# Mutating a nanobody against a Strongyloidea PID domain-containing protein

The target was a PID domain-containing protein from Strongyloidea.

Target sequence: MDFTFSTCYLGDTKVRFFERFDSHNNVTHESYRSNEENVVDQIENAQIDGILPVEANELQKVNVRVSKHGVWISRNVDSTTVDRIPLVNIVFSLAYDDGFNKYNVAMVVKARQYEPEYKCHVFQCNSLREADEFLRKIDHLFDSVVDTIERREAEECEWVDV

Starting nanobody, numbered sequentially rather than by an antibody scheme: QWQLVESGGGLVQAGGSLRLSCTASGFKVSNNYMAWYRQTAGNEREWVAVIFRMGLTDYAKSVKGRFTISRDNAKNTVYLQMNSLKPEDTAVYYCATYEGLSLDPDYAHWGQGTPVTVSS

Co-folded model of the target and the binder:
Amino acid sequence: MDFTFSTCYLGDTKVRFFERFDSHNNVTHESYRSNEENVVDQIENAQIDGILPVEANELQKVNVRVSKHGVWISRNVDSTTVDRIPLVNIVFSLAYDDGFNKYNVAMVVKARQYEPEYKCHVFQCNSLREADEFLRKIDHLFDSVVDTIERREAEECEWVDV
Amino acid sequence: QWQLVESGGGLVQAGGSLRLSCTASGFKVSNNYMAWYRQTAGNEREWVAVIFRMGLTDYAKSVKGRFTISRDNAKNTVYLQMNSLKPEDTAVYYCATYEGLSLDPDYAHWGQGTPVTVSS
């Protein structure tokens, strides 16, 4: 079923997840960090570089509507659409402690099938509980939709209009 | 306790095919993204393929078009179909997953690996 969160939205950034490339365009490997750790490092580097804010302001409050068709992000102040993300394109989500008593949720999306980069949407929660609740609600929806897709068998749905 | 057990490795001639299996216990493969990695002696593990919860797949450039990842949720098993094998595909192949809901950065779980040798 549909449900909506109110949260803060820091923006999105490109992340490389499985394959990384050096200055010679050769594939490189991570030595000791997990893929999730590398995503967080890239988010934090984007914040250091000024590409993403570290802390949301009032204009960055969003409503996030989650349904079997995907995730719709809209600004709280004027309801303008920030993004519409088909559920099938969401590859994973994680939560992390930003070290300043905020807990961020990263939602990673494969926007272009043949591109090496993923798009990462970053939400800022005020507590671990809020971040966990956000992830659990998304996770519950995925469990429900995955079960439904498996029963249908025949036709995969990208986002169809809802 | 999360466990991954790979099977199906072996010796095969170049141009041949092989299917690897990874059976999971302690968790559902449909709740996590599942990946295959491979490792040659003296090198870091390299990513080969991934299947995400919603069935989207992605592949390393070196194997795209030759390898296919799939899963059977009823058997809690992930497969890697390897076609048109080359000697450079010789490696130990590992099945891996990550805990998507954890705040702990140590997200990876690995099997023990299954060796694949592709002879000229």

All structures and outcomes here were computed, and none was confirmed by experiment.

## Trial 1: F52->V + R53->N

In the binder's CDR2, F52 rested against target F18, V91 and Y118, while R53 lay on target F142 and formed salt bridges with D139 and D143. Carrying both mutations, the binder was predicted to attach far less firmly than the starting design. No reliable pose emerged. Shortening both side chains probably cost packing, though the pair could not show each one's share.

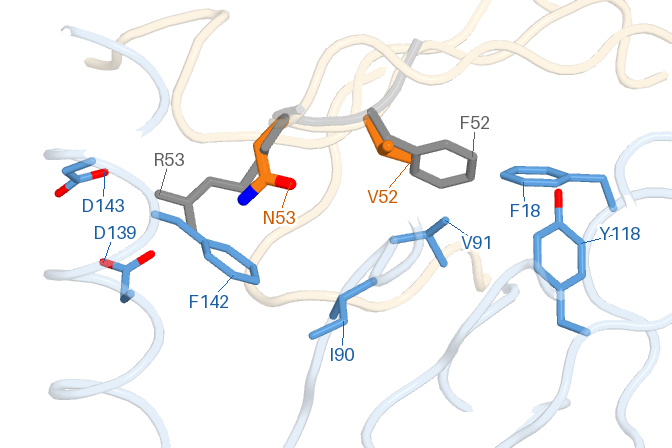
F52->V + R53->N laid onto the earlier pose, with old side chains gray, new ones orange, and target residues, including F18, Y118 and F142, blue. Only one of the repeated predictions is pictured each time, with dashes for its possible hydrogen bonds; some don't hold up in repeat predictions, and the text doesn't count them.

## Trial 2: L56->Y

CDR2 residue L56 leaned on target K110. The L56->Y variant was expected to associate much less readily than the starting design, and it could not be placed with confidence. A rigid phenol ring may have been too bulky for a spot where leucine fitted along the lysine.

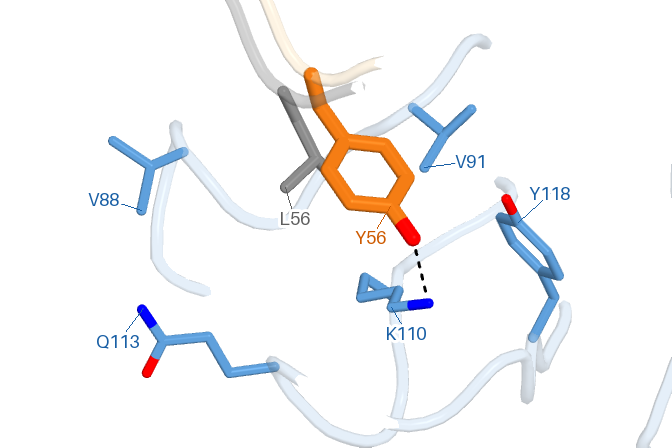
L56->Y near target V88, K110, Q113 and Y118.

## Trial 3: Y33->D + L103->Q

Y33 in CDR1 contacted target F17, F18 and F92 and hydrogen-bonded to E36, while L103 in CDR3 met target A95, Y96 and L128. The computed verdict was a large loss, with no dependable pose. Aspartate could have been repelled by target E36, and glutamine could have spoiled a hydrophobic contact.

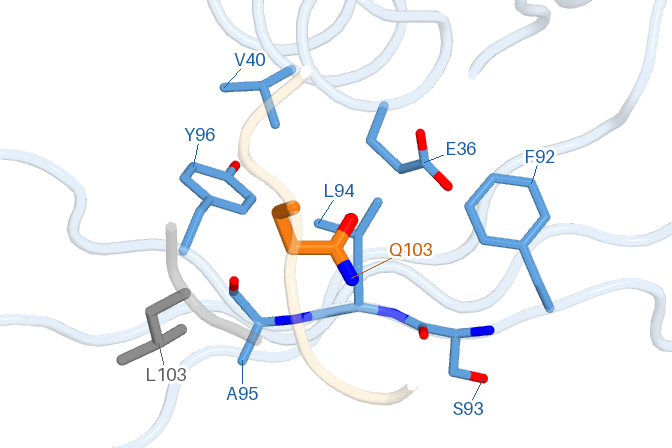
L103->Q laid onto the earlier pose, beside target F92, A95 and Y96.

## Trial 4: S30->P + Y59->P

S30 in CDR1 only grazed target V146 and E150, as Y59 in CDR2 did target E19. In the prediction, the double proline variant performed far worse than the starting design. It had no clear pose, and such faint contacts did not explain the drop. Proline restricts the backbone and removes an amide hydrogen, so either mutation may have distorted the binder.

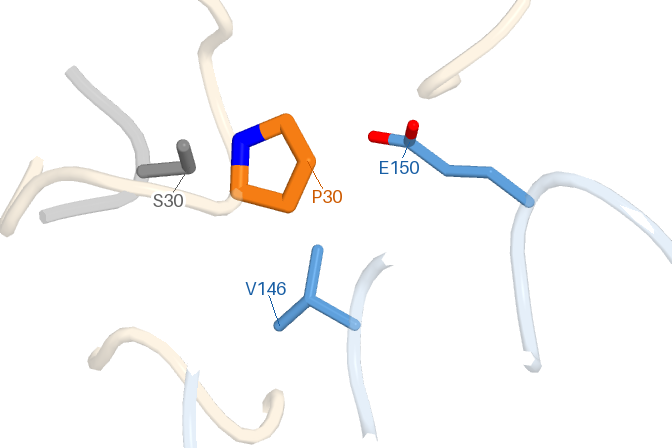
S30->P next to target V146 and E150.

## Trial 5: R53->N

Here binder R53 was changed alone, at its contact with target D139, F142 and D143. According to the prediction, the variant bound far worse than the starting design, so this mutation was damaging even without F52->V. No trustworthy complex resulted. Short, polar asparagine probably replaced neither arginine's salt bridges nor its packing against the target helix.

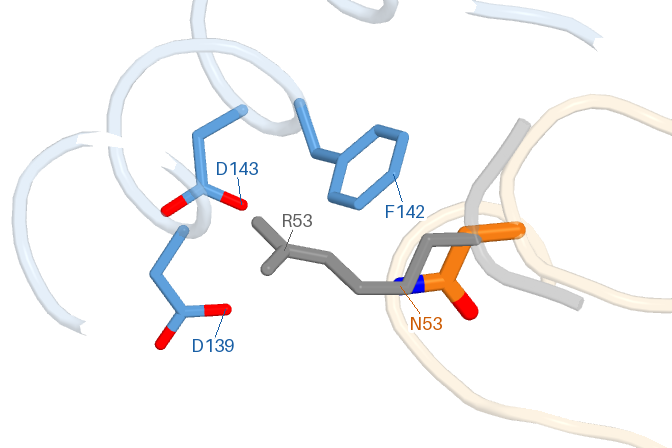
R53->N with target D139, F142 and D143.

## Trial 6: S30->K + Y33->R

Both mutations added positive charge to CDR1, where S30 skimmed target V146 and E150, and Y33 sat among target F17, F18, E36 and F92. In this variant, the modelled interaction was greatly weakened, and the pose was uncertain. Despite the nearby acids, a long charged residue may have suited the phenylalanines poorly, but neither mutation was tested alone.

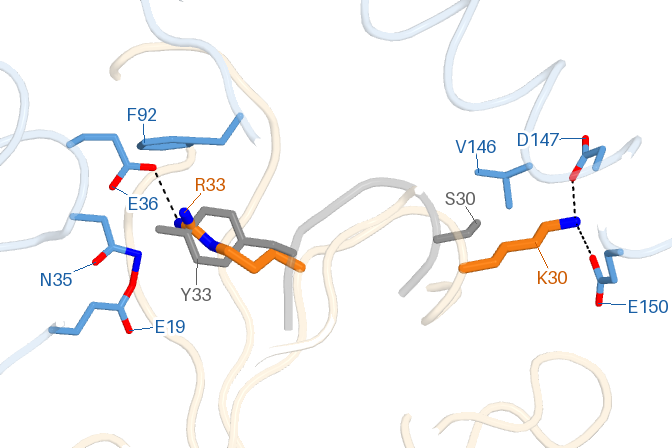
S30->K + Y33->R near target E36, F92, V146 and E150.

## Trial 7: V50->F

V50 in CDR2 packed against target F18. With V50->F, the binder was predicted to hold on far less firmly than the starting design, and no convincing pose was found. Aromatic rings can pair well, but valine may already have filled the available space.

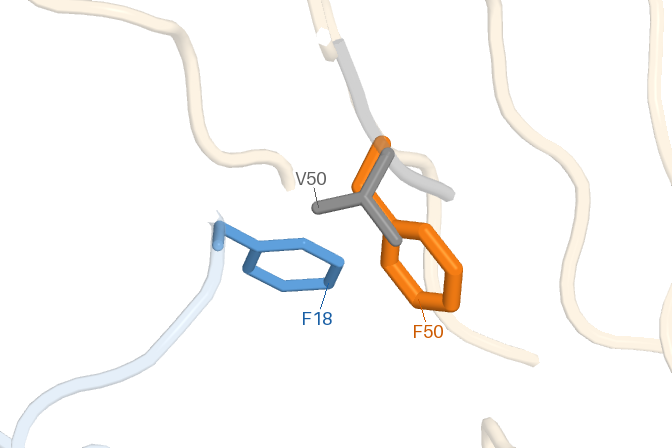
V50->F beside target F18.

## Trial 8: R53->Y

Tyrosine replaced binder R53, the partner of target D139, F142 and D143. This variant was expected to associate far less readily than the starting design, and its placement was unresolved. The mutation removed the charge, and the broad ring presumably could not pack on target F142 as arginine's aliphatic stem might have.

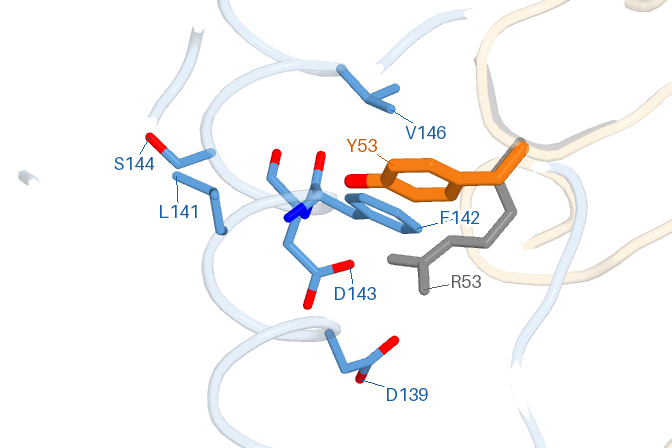
R53->Y laid onto the earlier pose, near target D139, F142, D143 and V146.

## Trial 9: V50->Y

This mutation put tyrosine where binder V50 met target F18. The predicted verdict was a heavy loss, again without a reliable pose. Since phenylalanine had fared similarly, ring size seemed a likelier cause than the hydroxyl.

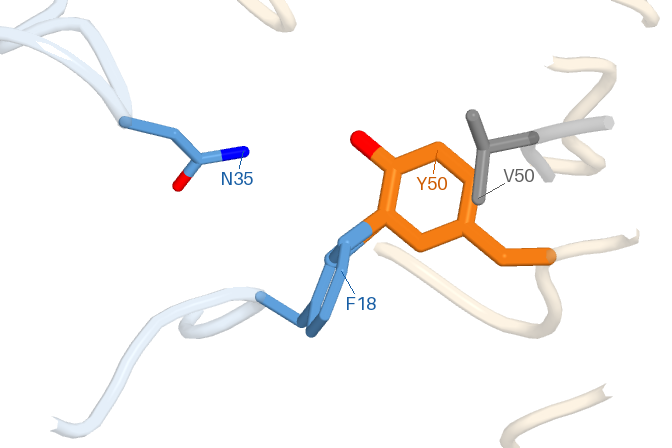
V50->Y with target F18 and N35.

## Trial 10: G100->L

G100 in CDR3 made no consistent contact with the target. As modelled, G100->L performed worse than the starting design, which remained the best design so far. The leucine only brushed target E36 and S93. Binder Y98 gained packing on target S34, while binder P105 lost its contact with target E37. The loop may have given up glycine's flexibility for little in return.

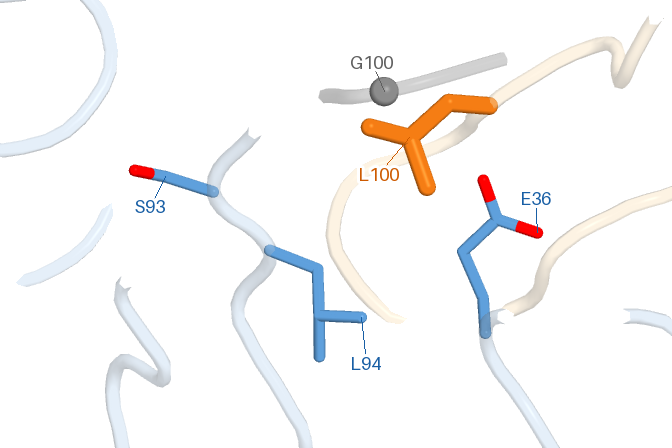
G100->L near target E36, S93 and L94.

## Trial 11: Y33->N

Binder Y33 lay against target F17, F18, E36 and F92, with a hydrogen bond to E36. The prediction had Y33->N binding better than the starting design, making it the best design so far.

N33 hydrogen-bonded to the backbone of target V91, and the pose shifted. Binder K28 gained a salt bridge with target E150, and binder T57 gained hydrogen bonds to target Q113. Binder M54 and Y98 lost their packing on target V145 and E36, respectively, and binder N73 lost its hydrogen bond to target E150. A small neutral amide suits exposed strand backbone and probably let the nanobody settle differently. The charged residues tried here earlier, each alongside another mutation, may not have allowed that.

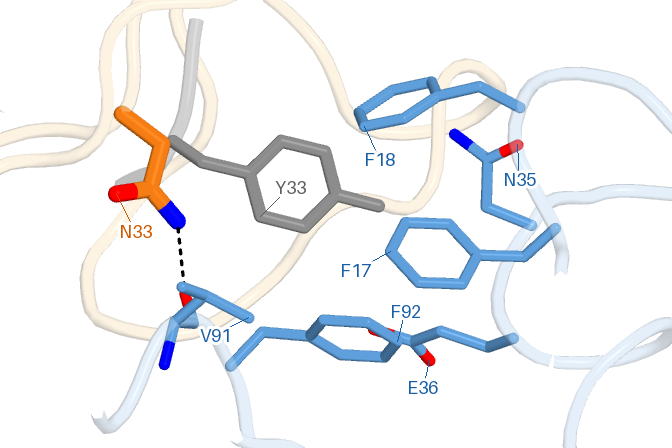
Y33->N among target F17, F18, E36, V91 and F92.

## Trial 12: D58->R + S102->F

With N33 carried forward, D58 in CDR2 hydrogen-bonded to target Y118, and S102 in CDR3 to target E36. In the double mutant, the predicted interaction was severely weakened, leaving no credible pose. Either bond could have been lost, and arginine may also have been repelled by nearby target K110.

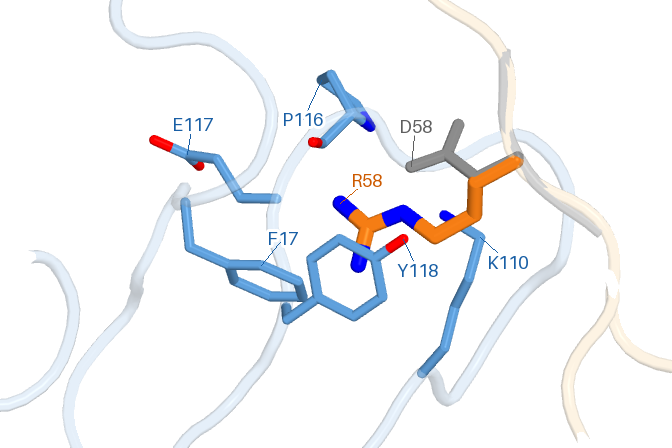
D58->R laid onto the earlier pose, beside target F17, K110 and Y118.

## Trial 13: N31->K + Y59->W

N31 in CDR1 lightly touched target D143 and V146, and Y59 in CDR2 scarcely reached target E19. Carrying N31->K + Y59->W, the binder was predicted to attach more firmly than the best design so far, and both mutations were kept.

K31 packed against target V146 and formed a salt bridge with D147, whereas W59 only grazed target E19 and Q113. Binder L56 picked up target Q113, and binder R53 lost its salt bridge to target D143. Lysine's hydrocarbon stem and charged tip plausibly matched this partly hydrophobic, partly acidic helix, but the gain could only be assigned to the pair.

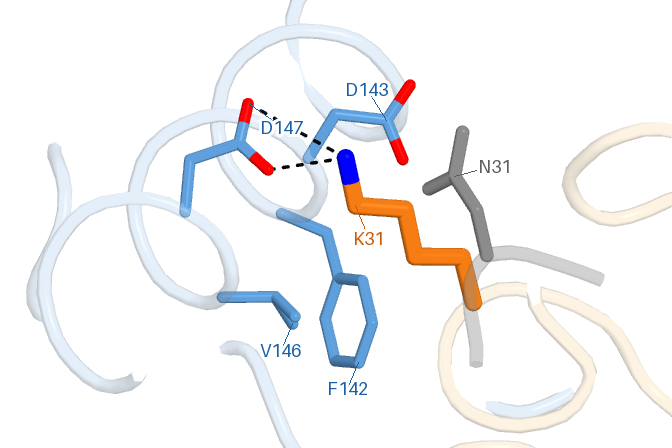
N31->K facing target F142, D143, V146 and D147.

## Trial 14: S102->T

In the updated design, CDR3 residue S102 made only glancing contact with target E36. The S102->T variant was expected to associate about as readily as the best design so far, and it was not kept. T102 hydrogen-bonded to target E36 and binder R53 regained its bridge to target D143, but binder K61 came off target V27. These changes may have cancelled out, or simply mattered little.

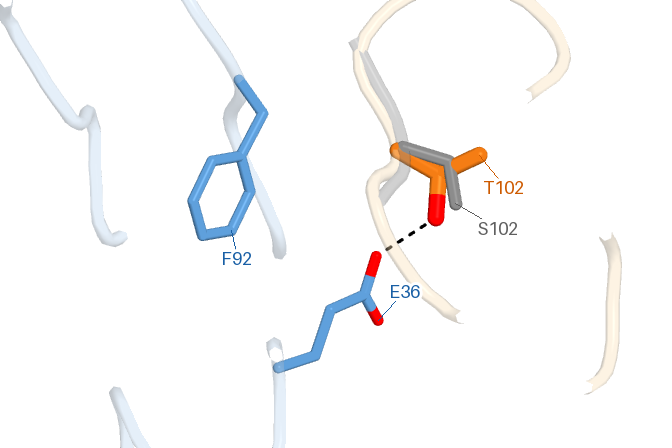
S102->T near target E36 and F92.

## Trial 15: R53->H + M54->V

Binder R53 paired with target D139 and lay on F142, while its CDR2 neighbour M54 touched target V88 and V91. The computed verdict was a large loss against the best design so far, with no settled pose. Histidine's polar ring may have fitted target F142 poorly, or valine may have lacked methionine's reach.

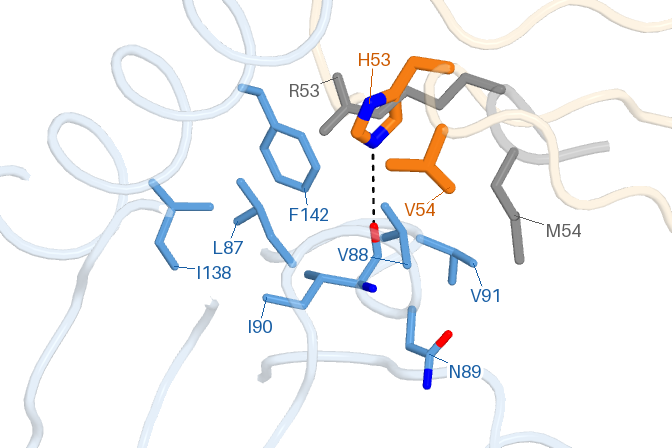
R53->H + M54->V near target V88, V91, I138 and F142.

## Trial 16: R53->I

Isoleucine replaced binder R53, which still had its salt bridge to target D139 and its packing on F142. In the prediction, R53->I performed better than the best design so far and was carried forward.

I53 kept the contact with target F142 without any salt bridge. Given the results with asparagine, tyrosine and histidine, aliphatic packing probably mattered more here than charge. One caveat is that asparagine and tyrosine were tested before the pose shifted.

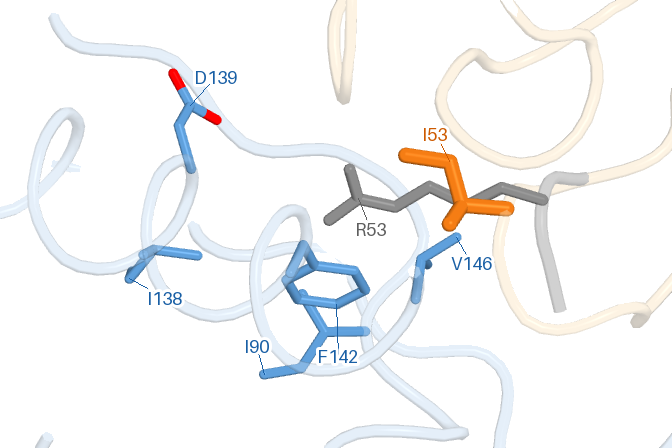
R53->I beside target I90, I138, D139, F142 and V146.

## Trial 17: D58->T

Binder D58 both packed against and hydrogen-bonded to target Y118. According to the prediction, D58->T bound far worse than the best design so far, so aspartate stayed. The variant could not be positioned reliably. Threonine probably lacked the reach and geometry with which a carboxylate accepts a hydrogen bond from tyrosine.

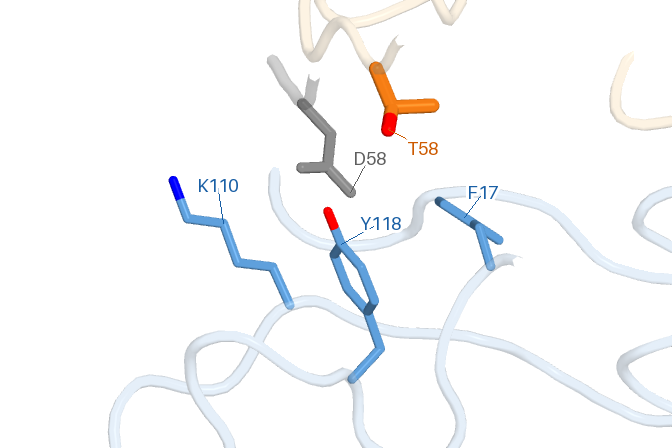
D58->T with target F17, K110 and Y118.

## The best design and what the target wants

The best design overall came from trial 16. It carried N31->K + Y33->N + R53->I + Y59->W, had a confidently predicted interface, and ranked far above the start.

Final sequence: QWQLVESGGGLVQAGGSLRLSCTASGFKVSKNNMAWYRQTAGNEREWVAVIFIMGLTDWAKSVKGRFTISRDNAKNTVYLQMNSLKPEDTAVYYCATYEGLSLDPDYAHWGQGTPVTVSS

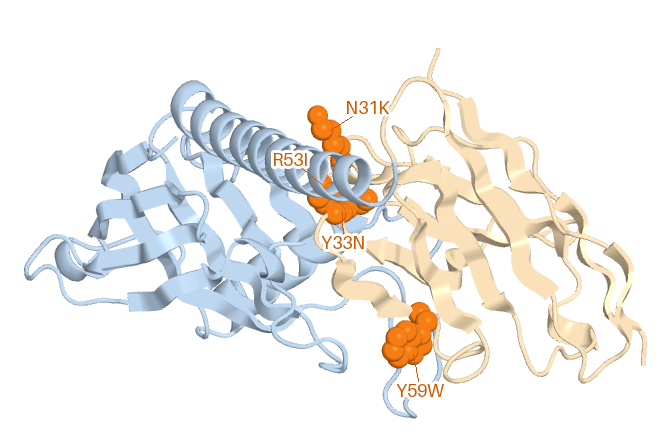
The whole final complex, with the target pale blue, the binder pale orange and the side chains that differ from the start as orange spheres.

The predictions favored hydrophobic cover for the target's aromatic residues. Binder W47, V50, F52 and L103 gathered around target F18, while binder I53, M54 and L101 met target F142. Compact aliphatic side chains did best at binder positions 50 and 53, and leucine beat tyrosine at 56.

Around that core, they favored well-placed polar groups: a small amide at binder position 33 for the backbone of target V91, threonine at 57 for target Q113, and aspartate at 58 for target Y118. Binder K28 and K31 complemented the target helix bearing D143, D147 and E150. Binder W59 ended up against target Y114, although its effect was never separated from that of K31.

On the binder, the predictions argued against aromatic rings at 50, tyrosine at 53 or 56, asparagine at 53, threonine at 58 and leucine at 100. Charges at 33 and prolines at 30 and 59 also looked unfavorable, but that evidence came only from paired mutations.